# Side-chain swaps in a nanobody against SdhE

The target is the FAD assembly factor SdhE from Gammaproteobacteria: MSQDKYDLRKIKWRSRRGMRELDQLCDNYLENYFEKAPDEEKDLYLSLLDMQDPELYALLMHKAPYPNEAIKALVLKMNPHLLED

The starting nanobody, numbered sequentially along its chain, is: QVQLVESGGGLVRTGGSLRLSCAASGSVNRLHIWKWYRQAPGLQREWIATIFSRGYTTYASSVEGRFTGSRENEETVYLYLNNLEPEDTAVYYCEVVDIFRGVTYWGQGTQVTVSS

This is the structural model for those sequences.
């Protein structure tokens, strides 16, 4: 039962924003990083889903400053193209 | 700069129900992570639930199916405690994480006592 703390099906549903760019970044994270992530990072990802689309877009595309190192690390996993800059 | 006040605790009989609330004041927004913990005398603090917006909530296995967390608004969450047992006797705490500042706020707690 401890494995059920994070229900990936519900999280995938709640990750849908209807904006193609954001949906692609969330899908990339869910496919490649989420299940392996420590609980603190999972909670951080889930909290970012509460942001409005313009604010989340600005963060994930690095149009706004990173508030701290934990968010920076998460953003770079969600949008690895930022590493090529 | 965030202050949290838990309320709704009290004395109830086995099988009873309570609704706990956690109300925040100060600079709070919906990006915070809201959690419920409890601590029985002599035991370590136990995580119970994490509440995100729009109805997504995760639970510890010890309370799943009996407890329900919900977010009322940006400043208030609830924890509905059902089918209470004496083992649920504890001080219940609310925690809010300000993810942008990387800081955590705690309330003073509300006592729940379940009698036989």
């Amino acid at each position: 039962m401890s494995q059920d703390k994070y229900d990936l099906r519900k999280i995938k549903w709640r990750s849908r924003r209807g904006m193609r760019e954001l949906d692609q970044l969330c899908d990339n994270y869910l496919e490649n990083y989420f299940e392996k992530a420590p609980d603190e990072e999972k909670d951080l990802y889930l909290s970012l889903l509460d942001m409005q689309d313009p604010e989340l877009y600005a963060l994930l595309m690095h149009k706004a400053p990173y508030p701290n190192e934990a968010i920076k690390a998460l953003v770079l996993k969600m949008n690895p193209h930022l590493l090529e800059d | 700069q965030v202050q949290l006040v838990e309320s709704g605790g009290g004395l109830v009989r086995t099988g009873g129900s309570l609704r706990l609330s956690c109300a925040a004041s100060g600079s709070v927004n919906r990006l915070h992570i809201w959690k419920w913990y409890r601590q029985a005398p002599g035991l370590q603090r136990e995580w119970i639930a994490t509440i995100f917006s729009r109805g997504y909530t995760t639970y510890a296995s010890s309370v799943e199916g009996r407890f329900t967390g919900s977010r009322e608004n940006e400043e208030t969450v609830y924890l509905y405690l059902n089918n209470l047992e004496p083992e649920d006797t504890a001080v219940y705490y609310c925690e809010v994480v300000d993810i942008f500042r990387g800081v955590t706020y705690w309330g003073q707690g509300t006592q729940v006592t379940v009698s036989s």

All structures and effects here come from computational prediction, not measurement.

## 1. R54A

The binder's Arg54, in CDR2, sits near the target's Arg17, another positive charge. How does R54A alter the interaction?

The predicted interaction is greatly diminished, and the mutant has no reliable placement on SdhE. Removing a repulsion should help, so the starting contacts do not explain this. The starting design remains the incumbent, the best so far.

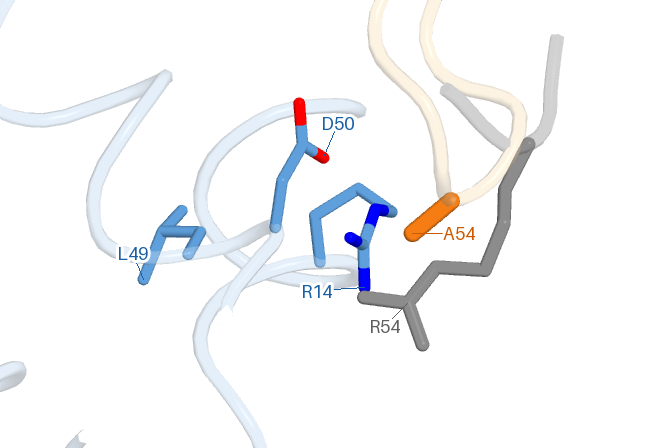
R54A beside the target's Arg14, Leu49 and Asp50, with the old side chain gray, the new one orange and target residues blue. Throughout, dashed lines are the polar contacts of just the one model drawn; the text counts only contacts that most of the models share.

## 2. T58V

The binder's Thr58, in CDR2, rests against the target's Lys5. Is binding impaired by T58V?

Yes, predicted binding is severely impaired, and the mutant's position is uncertain. Valine is about threonine's size but lacks its hydroxyl, so polarity may matter here.

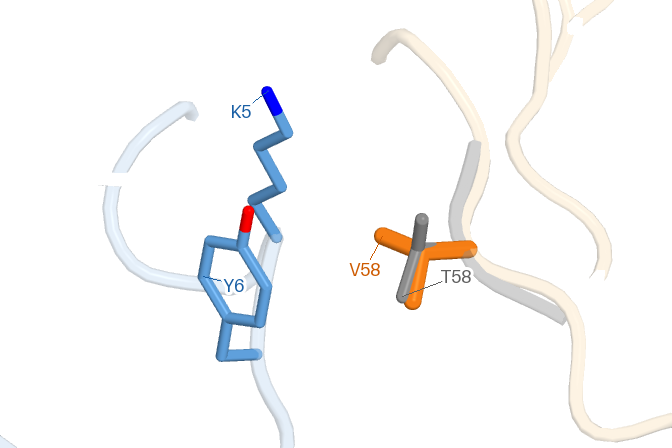
T58V, laid onto the incumbent's pose, with the target's Lys5 and Tyr6.

## 3. L31F

The binder's Leu31, in CDR1, lies against the target's Asp50 and Met51. After L31F, does the binder hold on more or less avidly?

Less avidly, the prediction suggests, and no dependable binding arrangement emerges. A rigid ring may fit this surface less well than a branched aliphatic chain.

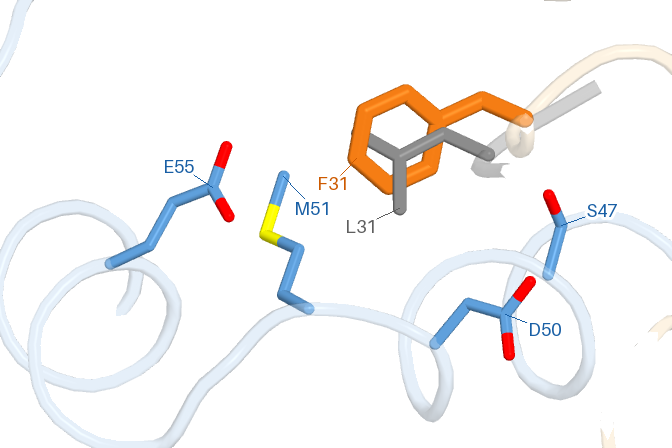
L31F with the target's Ser47, Asp50, Met51 and Glu55.

## 4. I99L

The binder's Ile99, in CDR3, touches the target's Leu44, and its backbone hydrogen-bonds to Asn68. How does I99L compare with the incumbent?

It is predicted to underperform, and its docking is unresolved. These side chains are isomers, so isoleucine's branch near the backbone may help shape the loop or its packing.

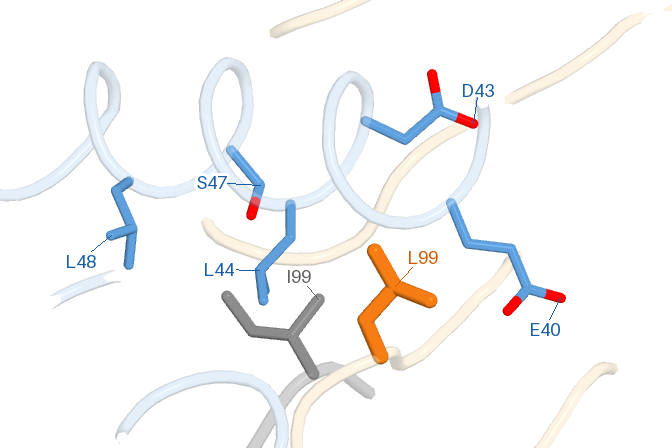
I99L with the target's Asp43, Leu44, Ser47 and Leu48.

## 5. G55Y

The binder's Gly55, in CDR2, makes no lasting contact with SdhE. What does G55Y do to the interaction?

The modelled interaction is sharply diminished, with no trustworthy complex. Glycine permits backbone angles that other residues resist, and this loop may need that freedom or lack room for a ring.

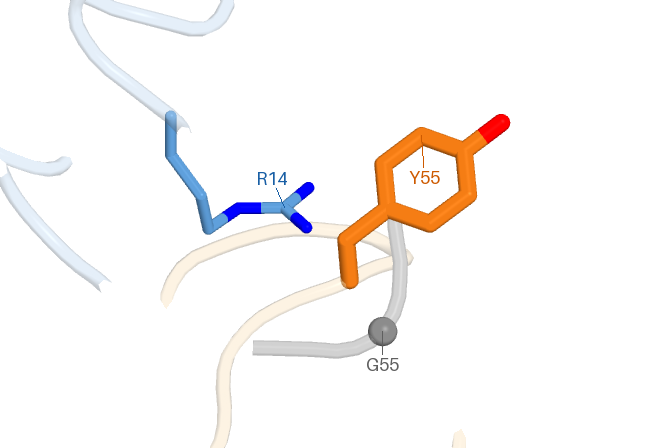
G55Y, superimposed on the incumbent's pose, near the target's Arg14.

## 6. F100D

The binder's Phe100, in CDR3, presses against the target's Pro67 and Ile71, while its backbone hydrogen-bonds to Asn68. Does F100D impair binding?

Yes, badly, according to the prediction, which cannot place the mutant with certainty. A short, charged aspartate is probably a poor partner for this nonpolar patch.

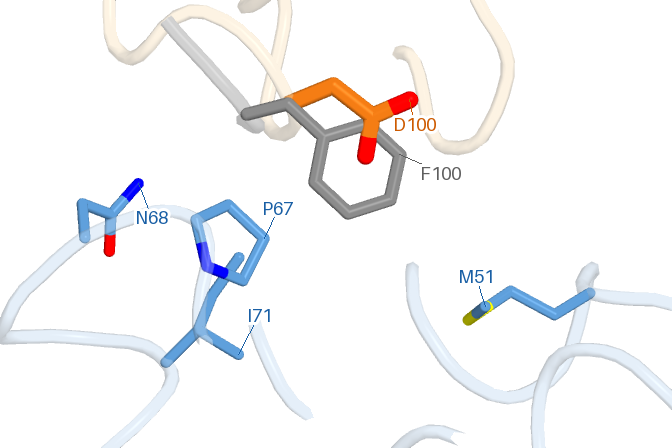
F100D, laid onto the incumbent's pose, with the target's Met51, Pro67, Asn68 and Ile71.

## 7. G102A

The binder's Gly102, in CDR3, only grazes the target's Asn68. Is binding more or less avid after G102A?

More avid, the prediction suggests. Ala102 also just brushes Asn68, so the contacts do not account for the gain, though alanine may steady the loop by restricting its backbone. This mutant becomes the incumbent.

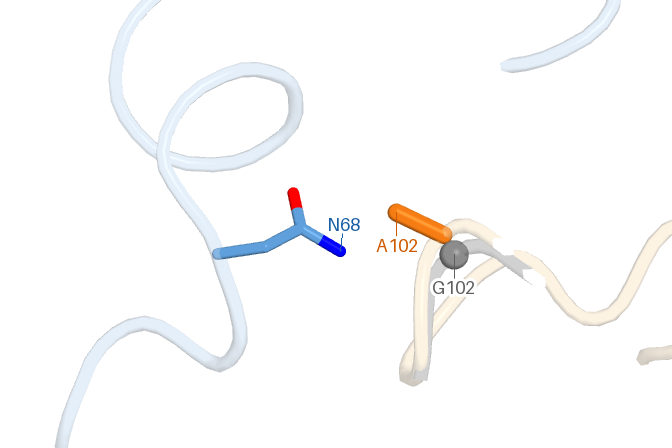
G102A beside the target's Asn68.

## 8. R54W

In the new incumbent, the binder's Arg54 lies against the target's Asp50 and hydrogen-bonds to its backbone. Its own backbone bonds to the target's Arg14, and Arg17 remains close. How does R54W measure up?

It is predicted to underperform by a wide margin, without a settled position on SdhE. Both a small and a bulky replacement fare poorly, suggesting that arginine's reach and polar chemistry near Asp50 outweigh any repulsion.

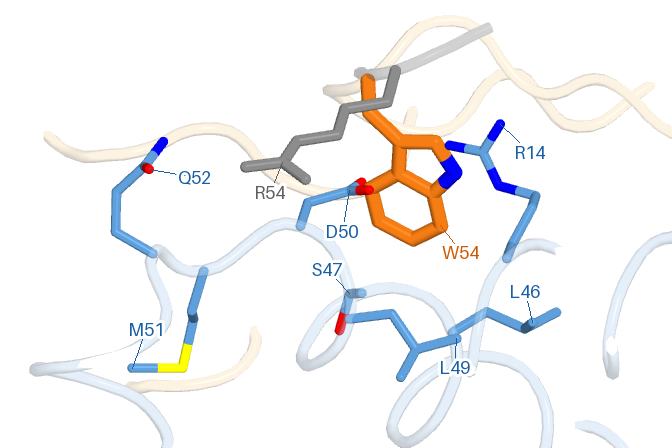
R54W, superimposed on the incumbent's pose, with the target's Arg14, Leu49, Asp50 and Gln52.

## 9. T58V

With Ala102 in place, the binder's Thr58 still rests on the target's Lys5. How does T58V alter the interaction now?

The computed interaction is again greatly diminished and the placement unreliable. The repeat supports a role for the hydroxyl, although no hydrogen bond to SdhE explains it.

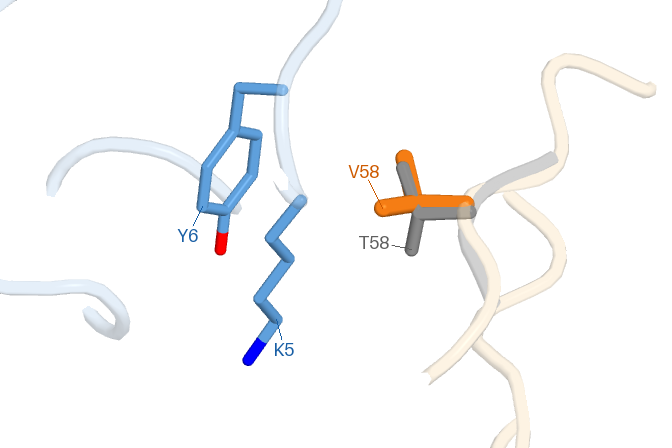
T58V in the Ala102 background, laid onto the incumbent's pose, with the target's Lys5 and Tyr6.

## 10. V28I

The binder's Val28, in CDR1, has no consistent contact with the target. Is binding impaired by V28I?

Not at all; predicted binding is enhanced. Ile28 makes no regular contact either, so any benefit is presumably indirect, perhaps through better packing within the nanobody. The incumbent now carries V28I/G102A.

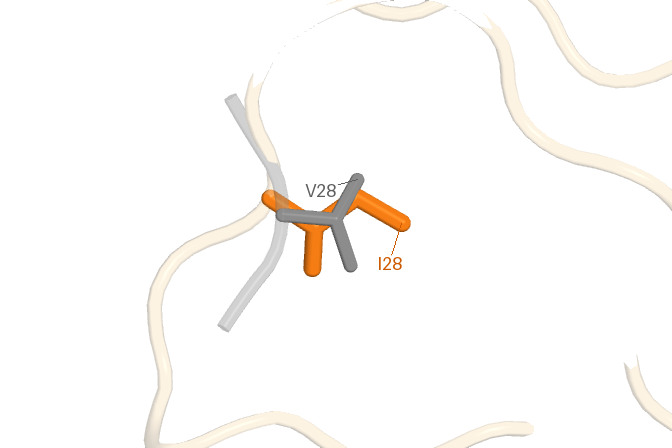
V28I, with no target residue near enough to be drawn.

## 11. R30G

The binder's Arg30, in CDR1, forms a salt bridge with the target's Glu55. After R30G, does the binder grip more or less avidly?

More avidly, by the prediction. Gly30 has no stable contact with SdhE, but the neighboring Leu31 gains the target's Leu48, while the binder's Ile33 leaves Asp43 and Ser47. Glycine may let CDR1 settle into hydrophobic packing worth more than the salt bridge. V28I/R30G/G102A becomes the incumbent.

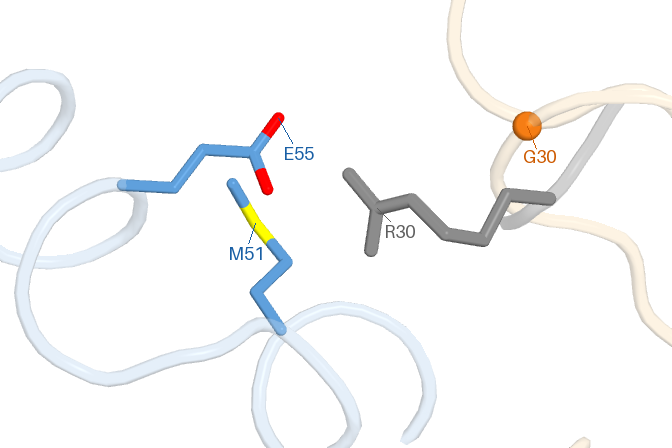
R30G with the target's Met51 and Glu55.

## 12. F100Y

The binder's Phe100 now touches the target's Met51 as well as Pro67 and Ile71, keeping its backbone bond to Asn68. How does F100Y compare with the incumbent?

It is expected to fall far short. Tyr100 retains Pro67, Ile71 and the Asn68 bond but loses Met51. The binder shifts, and its Leu31 parts from the target's Ser47. As with aspartate, a polar group seems to suit this patch poorly, and the hydroxyl may also crowd it.

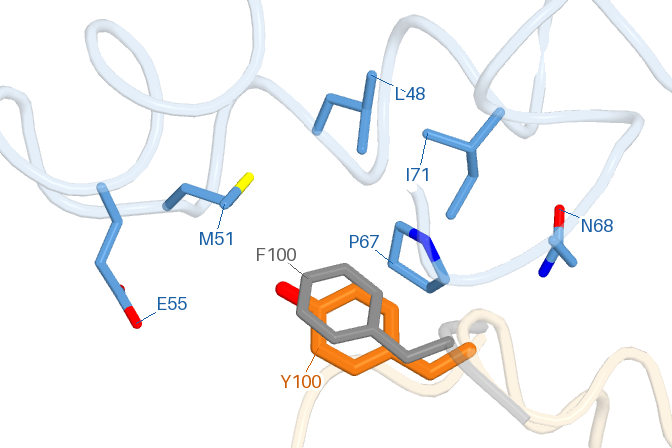
F100Y with the target's Met51, Pro67, Asn68 and Ile71.

## 13. F100P

The binder's Phe100 offers its ring to the target's Met51, Pro67 and Ile71, and its backbone to Asn68. How does F100P change the interaction?

The predicted interaction is much diminished, and no convincing complex forms. Proline is too short to replace the ring, constrains the loop and has no backbone NH to donate. Nonpolar character alone is apparently not enough.

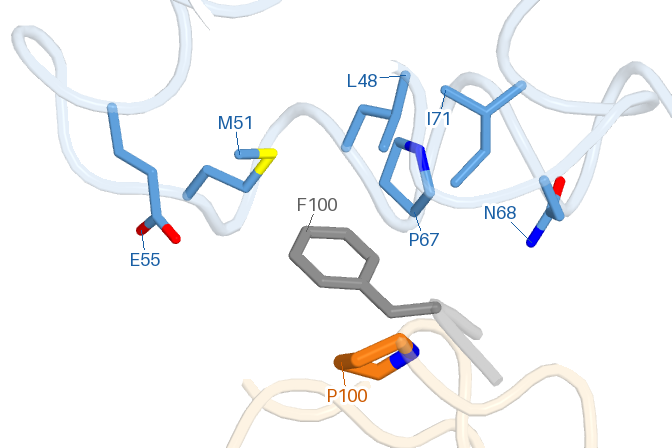
F100P, superimposed on the incumbent's pose, with the target's Met51, Pro67, Asn68 and Ile71.

## 14. Y56R

The binder's Tyr56, in CDR2, nestles against the target's helical residues Lys10, Ile11, Arg14 and Leu46, and hydrogen-bonds to the backbone of Asp7. Does Y56R impair binding?

Yes, predicted binding is heavily impaired. Arg56 touches only Arg14, bringing like charges together. The binder's Ile33 picks up the target's Asp43, and Ala102 closes on Asn68, but these probably cannot offset the repulsion and the lost ring and hydrogen bond.

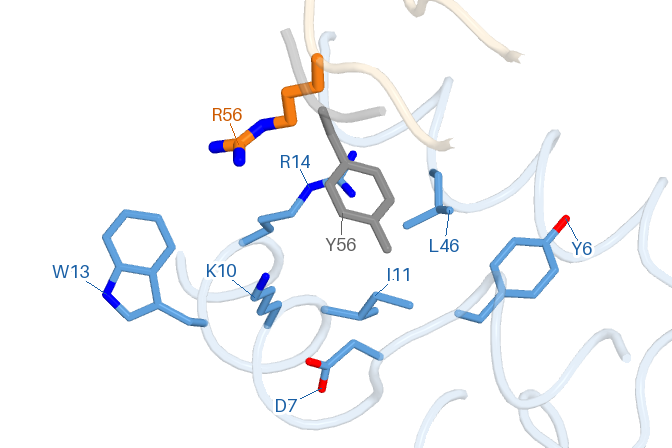
Y56R with the target's Asp7, Lys10, Ile11, Arg14 and Leu46.

## 15. L31F

With Gly30 beside it, the binder's Leu31 sits against the target's Ser47, Leu48 and Met51. Is binding more or less avid after L31F in this setting?

Far less avid, the prediction suggests. Phe31 meets Asp50 and Met51, giving up Ser47 and Leu48. The binder's Ile33 regains Asp43, and its Ser53 trades packing against Asp50 for a hydrogen bond. The ring seems unable to settle where leucine does, undoing the Leu48 contact that came with R30G.

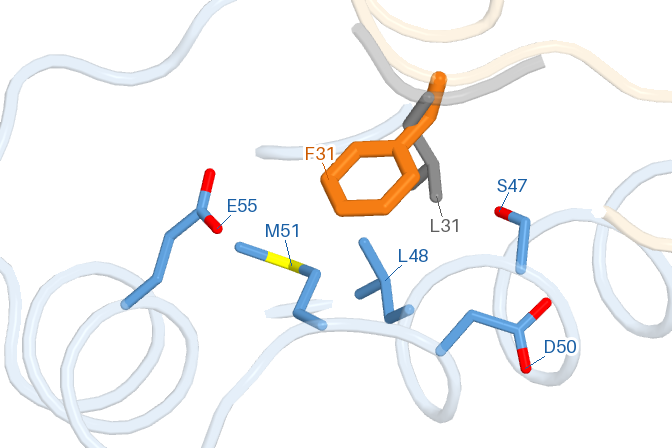
L31F with the target's Ser47, Leu48, Asp50 and Met51.

## 16. L31G

The incumbent keeps Leu31 against the target's Ser47, Leu48 and Met51. How does L31G compare?

It is predicted to underperform substantially. Gly31 holds no steady contact. The binder's Ile33 returns to Asp43 and Ser47, Phe52 loses Ser47, and Ser53 again exchanges packing on Asp50 for a hydrogen bond. With phenylalanine and glycine both faring poorly, this site appears to need leucine's size and shape.

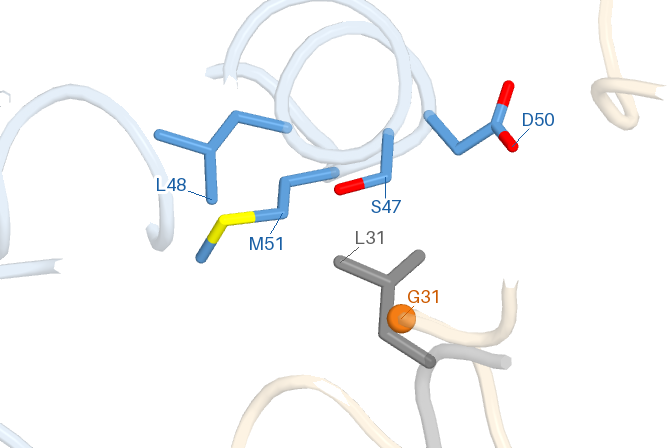
L31G with the target's Ser47, Leu48, Asp50 and Met51.

## What SdhE wants from a binder

The best design is V28I/R30G/G102A, which is predicted to bind far better than the start, with a confidently modelled interface: QVQLVESGGGLVRTGGSLRLSCAASGSINGLHIWKWYRQAPGLQREWIATIFSRGYTTYASSVEGRFTGSRENEETVYLYLNNLEPEDTAVYYCEVVDIFRAVTYWGQGTQVTVSS

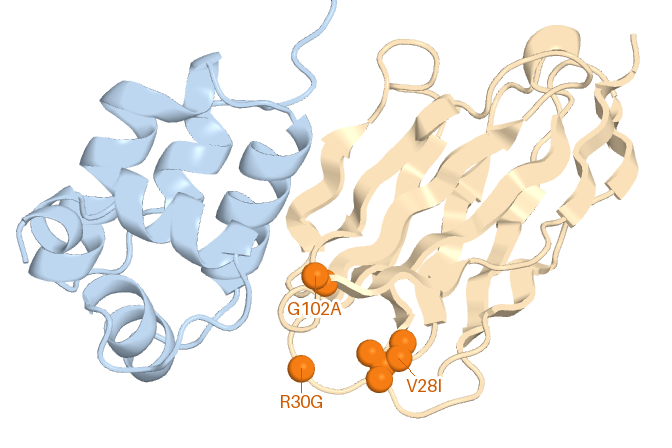
The final complex, with SdhE pale blue, the nanobody pale orange and side chains that differ from the start as orange spheres.

The predictions favor closely fitted hydrophobic side chains on the binder: Leu31 against the target's Ser47, Leu48 and Met51, Ile99 against Ser47, and Phe100 across Met51, Pro67 and Ile71. The backbones of Ile99 and Phe100 hydrogen-bond to the target's Asn68.

In CDR2, they favor Tyr56, whose ring and hydroxyl suit the site formed by the target's Asp7, Lys10, Ile11, Arg14 and Leu46. They also favor a long, polar Arg54 at the target's Asp50, a flexible Gly55 and a small, polar Thr58, which ends up against the target's Tyr6. The binder's Lys35 pairs with Asp43, Trp47 meets Lys5, Phe52 covers Asp43, Leu46 and Ser47, and Ser53 bonds to Asp50, though none of these was varied.

The predictions disfavor polar groups or proline at binder position 100, positive charge at 56, a ring or glycine at 31, and even conservative swaps at 58 and 99. The gains they favor lie outside the main contacts, where Ile28, Gly30 and Ala102 may help the loops present the side chains that carry the interface.